# Mutating a minibinder against the ParE toxin

The surface covered here is a helical face, with its neighbouring loops and strands, on ParE, the toxin of a Flavobacterium parDE type II toxin-antitoxin system. A 72-residue minibinder wraps it with three helices and a long loop.

Target sequence: MKYEIIYLPLVYEDIKETNDFYNSRVKGLGKEFVASVKHEFKTILQNTLLFEIKYKNTRIAYTKRFPFGIHFEIQENTNRIVVKGVYHTSRNSEIWYER

Starting binder: MTKRERQAAAVLAAMKELFFRMFGGSDAEFEAHLARYRPPIESGEIRLPDEDEDDDDADAALNELLDEMENQ

In silico complex, binder last:
């Protein structure tokens, strides 16, 4: 069964903010961050159940080249993967529960 | 410093600054937190444009991804 992947609105901002920051410091670095996130979205789609639940039905897939975690849940009743956030791995876990 | 070494140093500096914005830690805490990312950065797995190249589409990859996300 193939899942449909959808993204909460704040995820767009998560990605843009880090892209803009990295590009403001190093030419071309935002593009590499975006590529790493895009790759990990594909990994989630292809290997969804490999990621164990970490908290409240949420699983975390980590980008390999950048210190970010993609927080997502699986909604079996609608066959969806819902991406909830793209967080720097040093972020305090309290912010996770705000989404 | 070689080009690769300059690029790696610039990437690590950017990652350190973002780490401090998020956490506010020390240099030692940064090194411990990001130690796994130092080898791929130093080996050139993060590919940056050369200094003399234009990067007129700096946000092209971002905009492509965001558009794909909306069209799911």
């Amino acid at each position: 069964m193939k899942y449909e992947i959808i993204y909460l609105p704040l995820v767009y901002e998560d990605i843009k903010e880090t892209n803009d920051f990295y590009n403001s410091r190093v030419k071309g670095l935002g593009k590499e961050f975006v590529a790493s996130v895009k790759h990990e979205f594909k990994t989630i789609l292809q290997n969804t159940l490999l990621f164990e639940i970490k908290y409240k039905n949420t699983r975390i897939a980590y980008t390999k080249r950048f210190p970010f975690g993609i927080h997502f849940e699986i909604q079996e009743n609608t066959n969806r993967i819902v991406v909830k956030g793209v967080y720097h791995t040093s972020r305090n876990s309290e912010i996770w529960y705000e989404r | 410093m070689t080009k690769r070494e300059r690029q790696a140093a610039a990437v690590l500096a950017a990652m350190k600054e973002l780490f401090f914005r998020m956490f506010g830690g020390s240099d030692a805490e940064f090194e411990a937190h990001l130690a796994r990312y130092r080898p791929p950065i130093e080996s050139g797995e993060i590919r940056l444009p050369d200094e003399d190249e234009d990067d007129d589409d700096a946000d092209a990859a971002l905009n492509e991804l965001l558009d794909e996300m909306e069209n799911q």

All structures and outcomes are computed predictions, and real binding may differ. Each round mutates the running best, initially the starting binder. Residues are the binder's unless assigned to the target.

## Round 1: E17->G + I46->E

Problem: With E17->G + I46->E, would the binder hold the target more firmly?

Solution: No, far less firmly, the model predicts, and no reliable pose emerges. Glycine removes helix 1's salt bridge to target R25, while glutamate replaces a loop isoleucine that lay against target F66 and E32, probably inviting repulsion from the latter. Both are dropped.

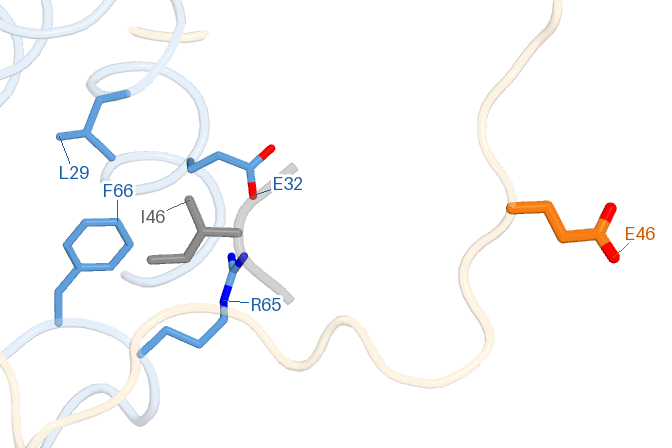
I46->E is overlaid on the earlier pose near target E32 and F66, with the old side chain gray, the new orange and target residues blue. Dashes in these pictures mark polar contacts in a single prediction; only those that persist from model to model count as bonds in the text.

## Round 2: F23->S + A32->R

Problem: Does F23->S + A32->R change predicted binding at all?

Solution: Yes, it strengthens it, and this becomes the running best. In helix 1, F23 rested against target S90, which serine only grazes. Position 32, in helix 2, has no lasting contact either way. The contacts leave the gain unexplained.

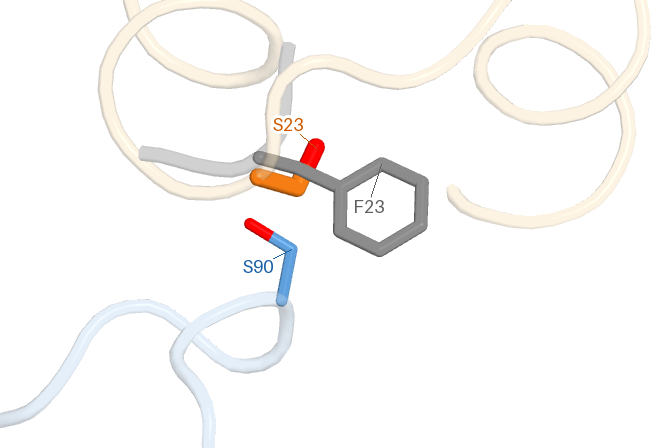
F23->S is shown beside target S90.

## Round 3: A14->V + E17->V + L34->F

Problem: In the model, does A14->V + E17->V + L34->F tighten or loosen the complex?

Solution: It loosens the modelled complex and is discarded. V14 reaches beyond target R25 to F21, Y22 and V26, and F34 in helix 2 meets target P67. Losing E17's salt bridge to target R25 may outweigh this added packing.

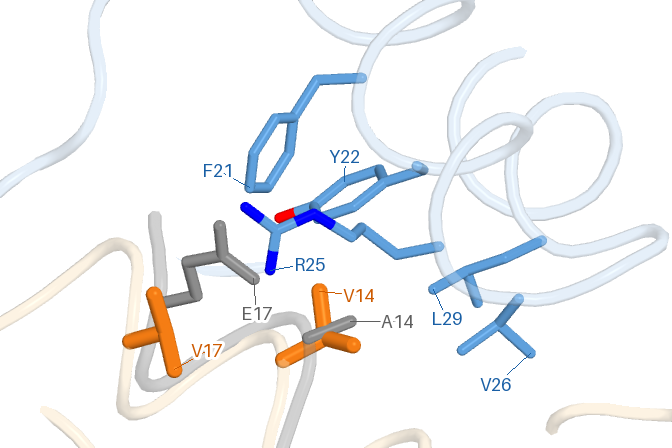
A14->V and E17->V appear with target F21, Y22, R25 and V26.

## Round 4: H33->L + A58->P

Problem: Would H33->L + A58->P give a firmer predicted hold?

Solution: No, about as firm as before, so the running best stands. Helix 2 trades a hydrogen bond to target T89 for nonpolar contact with target P67. In the loop, proline preserves alanine's backbone hydrogen bond to target N23.

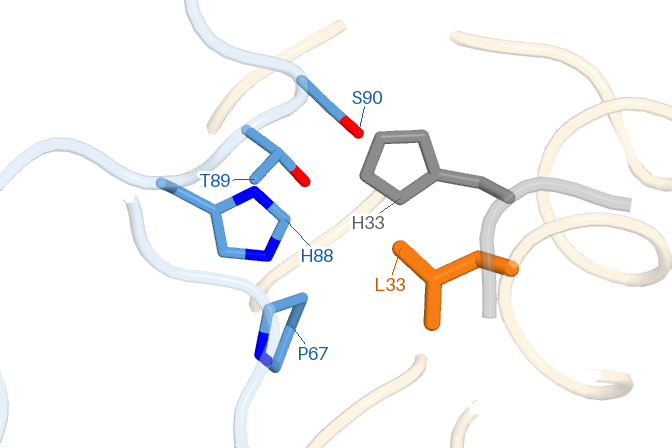
H33->L is shown among target P67, H88, T89 and S90.

## Round 5: L48->D + A58->E

Problem: Does L48->D + A58->E affect computed binding?

Solution: Yes, it weakens it, and neither stays. L48 rested on target V26, G28 and L29; aspartate, poorly suited to that nonpolar patch, leaves it. E58 touches target N23 but loses the backbone hydrogen bond.

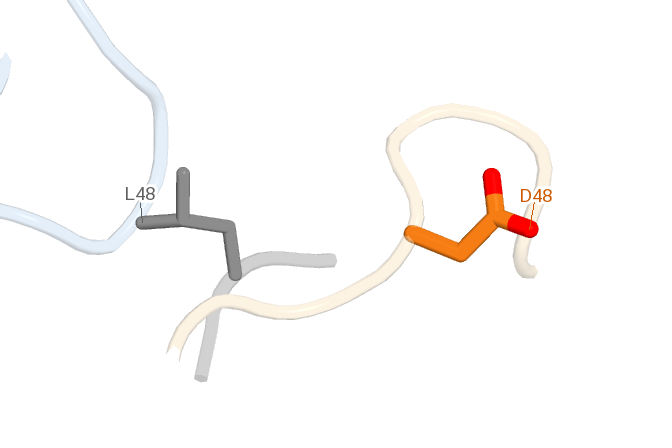
L48->D is shown with the old binder overlaid on the new pose and no target residue near enough to draw.

## Round 6: L18->I + M69->Q

Problem: Does L18->I + M69->Q tighten or loosen the modelled complex?

Solution: It loosens it in the model, and both are dropped. In helix 1, I18 keeps target F21, Y22 and H88 but misses F68. In helix 3, Q69 hydrogen-bonds to target Y7's backbone but abandons target Y12, I15 and F41. Both changes plausibly cost hydrophobic packing.

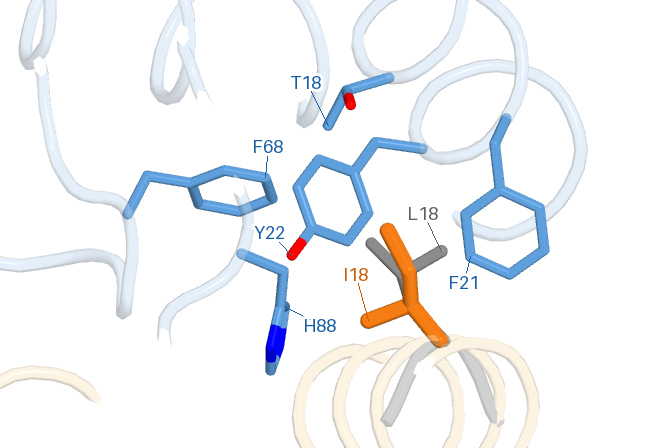
L18->I is shown with target F21, Y22, F68 and H88.

## Round 7: D50->E + E51->F + A58->E

Problem: With D50->E + E51->F + A58->E, would the binder grip more firmly?

Solution: No, less firmly by prediction, so the running best remains. Loop positions 50 and 51 stop brushing target K27, as D55 also loses it, perhaps because less negative charge attracts that lysine. This time position 58 keeps its bond to target N23.

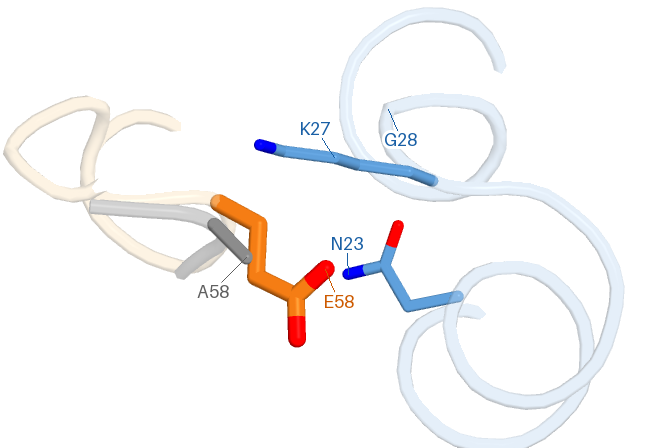
A58->E appears near target N23, K27 and G28.

## Round 8: R47->Y + D50->G + E51->K

Problem: Does R47->Y + D50->G + E51->K alter predicted binding?

Solution: Yes, it weakens it and is set aside. Y47 skims target E32, as arginine did. Two acids near target K27 disappear, and L48 loses target V26 and G28, suggesting that a less acidic loop sits less securely.

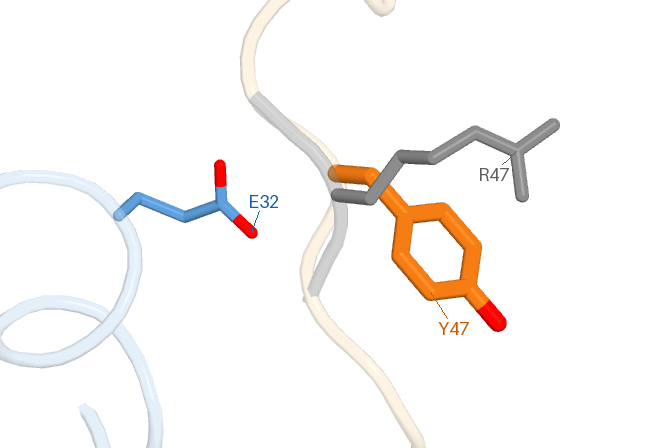
R47->Y is shown beside target E32.

## Round 9: F20->H + H33->L + A58->P

Problem: In the model, is the complex tighter or looser with F20->H + H33->L + A58->P?

Solution: It is predicted to be tighter and becomes the running best. L33 and P58 behave as in round 4, so F20->H makes the difference in this combination. Neither side chain at this helix 1 position steadily touches the target. Any effect is presumably indirect; A14 does gain target Y22.

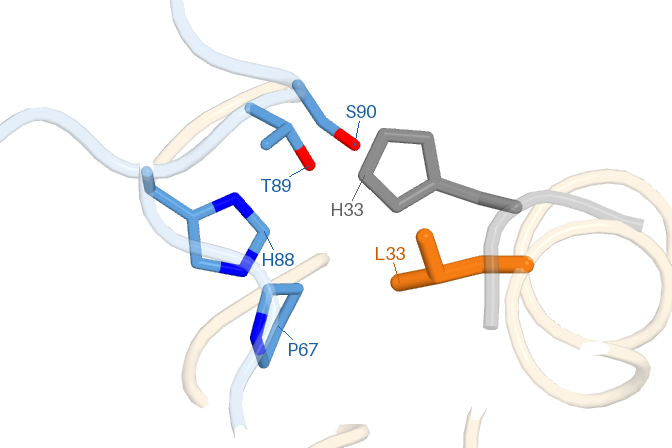
H33->L appears with target P67, H88, T89 and S90.

## Round 10: A9->E + P40->A + D55->E

Problem: Would A9->E + P40->A + D55->E give a firmer predicted grip?

Solution: No, much the same, and none is kept. Position 9 in helix 1 stays off the target, A40 in helix 2 newly grazes target R65, and either acid at 55 lies against target K27.

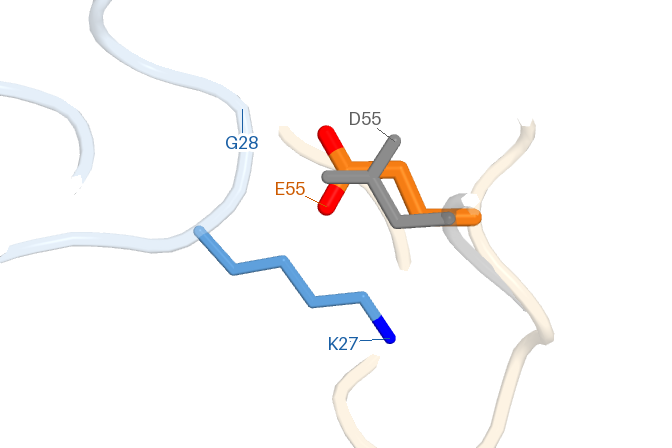
D55->E is shown near target K27 and G28.

## Round 11: A14->Y + Q72->M

Problem: Does A14->Y + Q72->M do anything to computed binding?

Solution: Yes, it weakens it greatly, leaving no dependable pose, and both are dropped. A14 fitted against target Y22 and R25, where tyrosine probably lacks room. Terminal Q72 only skimmed target E4, I5 and Y7, making it the less likely cause.

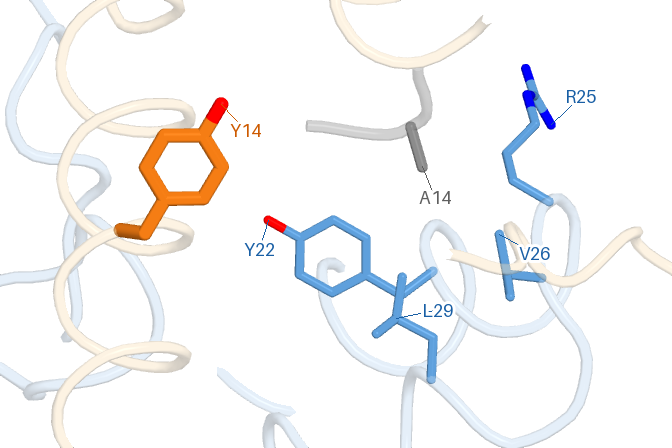
A14->Y is overlaid on the earlier pose beside target Y22, R25, V26 and L29.

## Round 12: R21->F + L48->E + L65->W

Problem: Does R21->F + L48->E + L65->W tighten or loosen the modelled complex?

Solution: It loosens it sharply in the model and is discarded. The binder's new phenylalanine removes a like charge near target R25 but loses contact with target F21. E48 leaves the nonpolar patch, as aspartate did. In helix 3, W65 keeps target I15, K38 and F41 but loses V34.

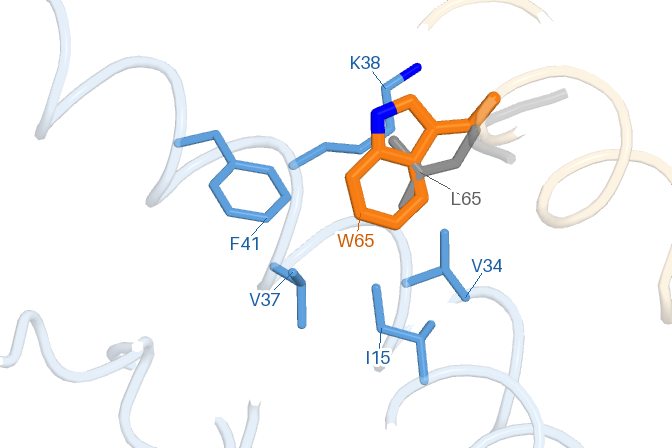
W65, from L65->W, is shown among target I15, V34, K38 and F41.

## Round 13: E53->K + A61->M + Q72->F

Problem: With E53->K + A61->M + Q72->F, would the binder hold on more firmly?

Solution: No, the predicted hold is far weaker, and none stays. K53 loses the backbone hydrogen bond to target K27, possibly through charge repulsion. M61 extends beyond target K31 to V34, A35 and K38, perhaps displacing helix 3, since M69 loses target I15. F72 finds no stable contact.

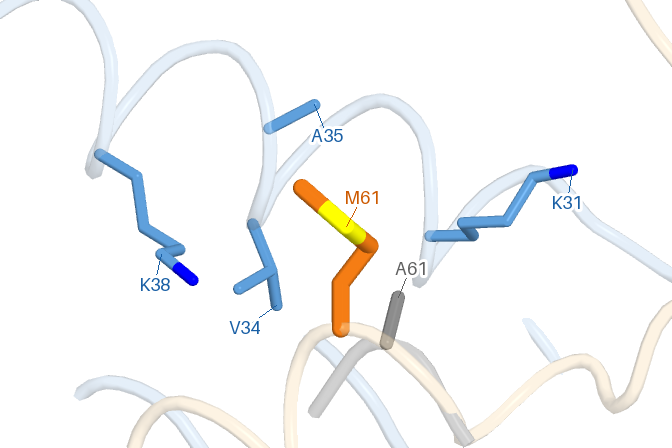
A61->M appears with target K31, V34, A35 and K38.

## Round 14: A14->G + A61->F

Problem: Does A14->G + A61->F affect predicted binding?

Solution: Yes, it weakens it, so the running best stands. Glycine only brushes the site where alanine met target Y22 and R25, and may destabilize helix 1. F61 adds target V34 and A35 to K31, but more contact need not mean better fit.

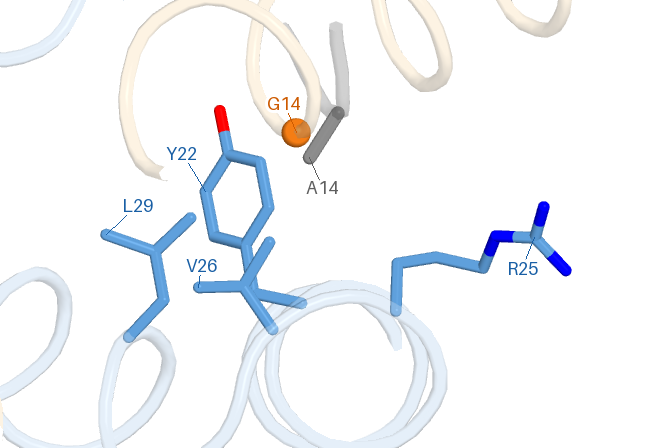
A14->G is shown near target Y22, R25, V26 and L29.

## Round 15: P49->A + L65->F

Problem: In the model, does P49->A + L65->F tighten or loosen the complex?

Solution: It loosens the modelled complex and is dropped. A49 loses proline's contacts with target K27 and G28, and E53 and D55 also release that lysine, suggesting proline braces the loop. F65 trades target I15 for V37.

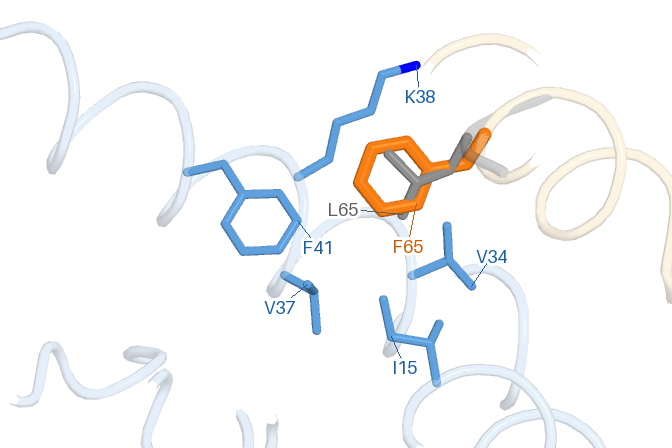
L65->F is shown among target I15, V34, V37, K38 and F41.

## Round 16: L34->A + D54->E + D55->E

Problem: Would L34->A + D54->E + D55->E give a firmer predicted hold?

Solution: Yes, firmer, and this becomes the running best. Position 34 stays off the target, 54 stops grazing target K27, and 55 still lies against it. The loop keeps its charge, but the contacts do not explain the gain.

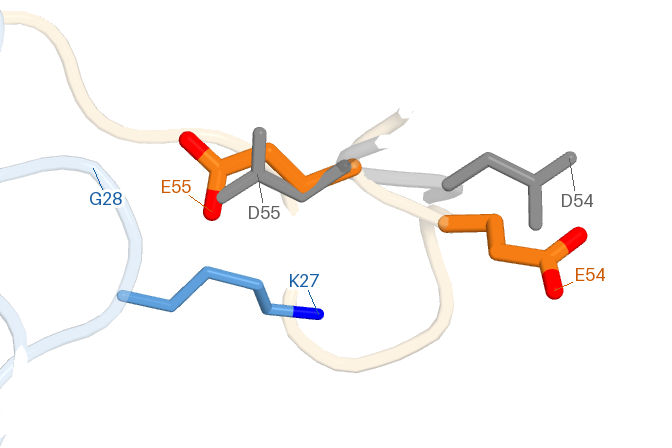
D54->E and D55->E appear near target K27 and G28.

## Round 17: Y37->R + E55->N + P58->F

Problem: Does Y37->R + E55->N + P58->F change computed binding?

Solution: Yes, it weakens it greatly and is discarded. Helix 2's Y37 lay along target K64, R65, F66 and P67. Arginine keeps P67 and hydrogen-bonds to the target backbone at T63 and F66, probably a poor substitute for the broad ring. Uncharged N55 only skims target K27, and F58 loses the bond to target N23.

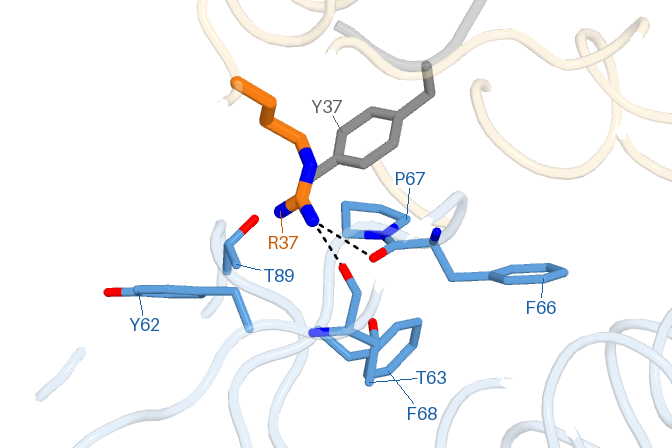
Y37->R is shown near target T63, F66 and P67, with the old binder overlaid on the new pose.

## Round 18: S23->H + E55->D

Problem: Does S23->H + E55->D tighten or loosen the modelled complex?

Solution: It loosens it in the model, and neither is kept. Histidine only grazes target S90, where serine had settled, while D55 still meets target K27. With phenylalanine also displaced in round 2, position 23 may prefer a small side chain, though neither round isolates this.

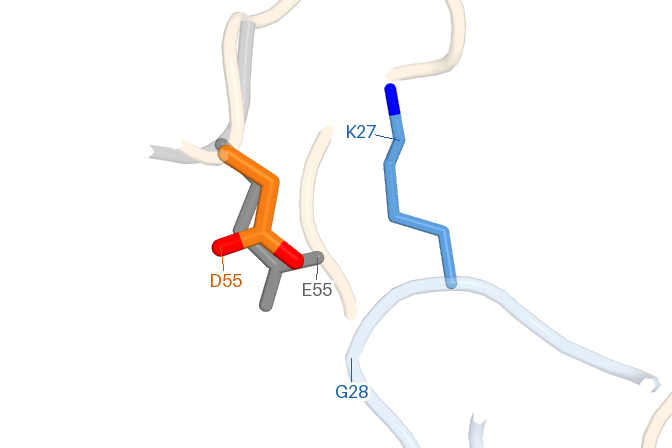
E55->D is shown beside target K27 and G28.

## What this target wants

The best design comes from round 16 and carries F20->H + F23->S + A32->R + H33->L + L34->A + D54->E + D55->E + A58->P. Its interface is confidently modelled, and its predicted binding is far better than the start's.

Final binder: MTKRERQAAAVLAAMKELFHRMSGGSDAEFERLAARYRPPIESGEIRLPDEDEEEDDPDAALNELLDEMENQ

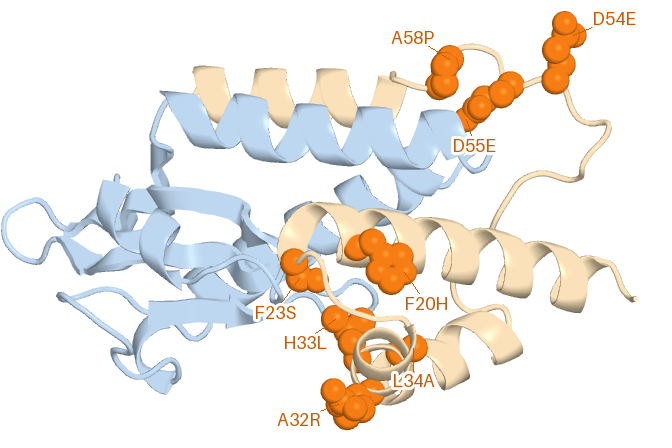
The final complex shows the target in pale blue, the binder in pale orange and the changed side chains as orange spheres.

Because mutations came in groups, single-position preferences are inferences. In helix 1, the predictions favor alanine at 14, an acid at 17 facing target R25, and leucine at 18 among the target's aromatic rings. In helix 2, they favor Y37 along target K64 to P67.

In the loop, they favor nonpolar I46, L48 and P49, acids around target K27, and a backbone bond from 58 to target N23. In helix 3, they favor a small residue at 61 and flexible hydrophobic side chains at 62, 65 and 69 around target I15.

The predicted gains come from the margins of this interface. The predictions argue against charges at 46 or 48, bulk at 14 or 61, aromatic rings at 65, and stripping the loop of its acids.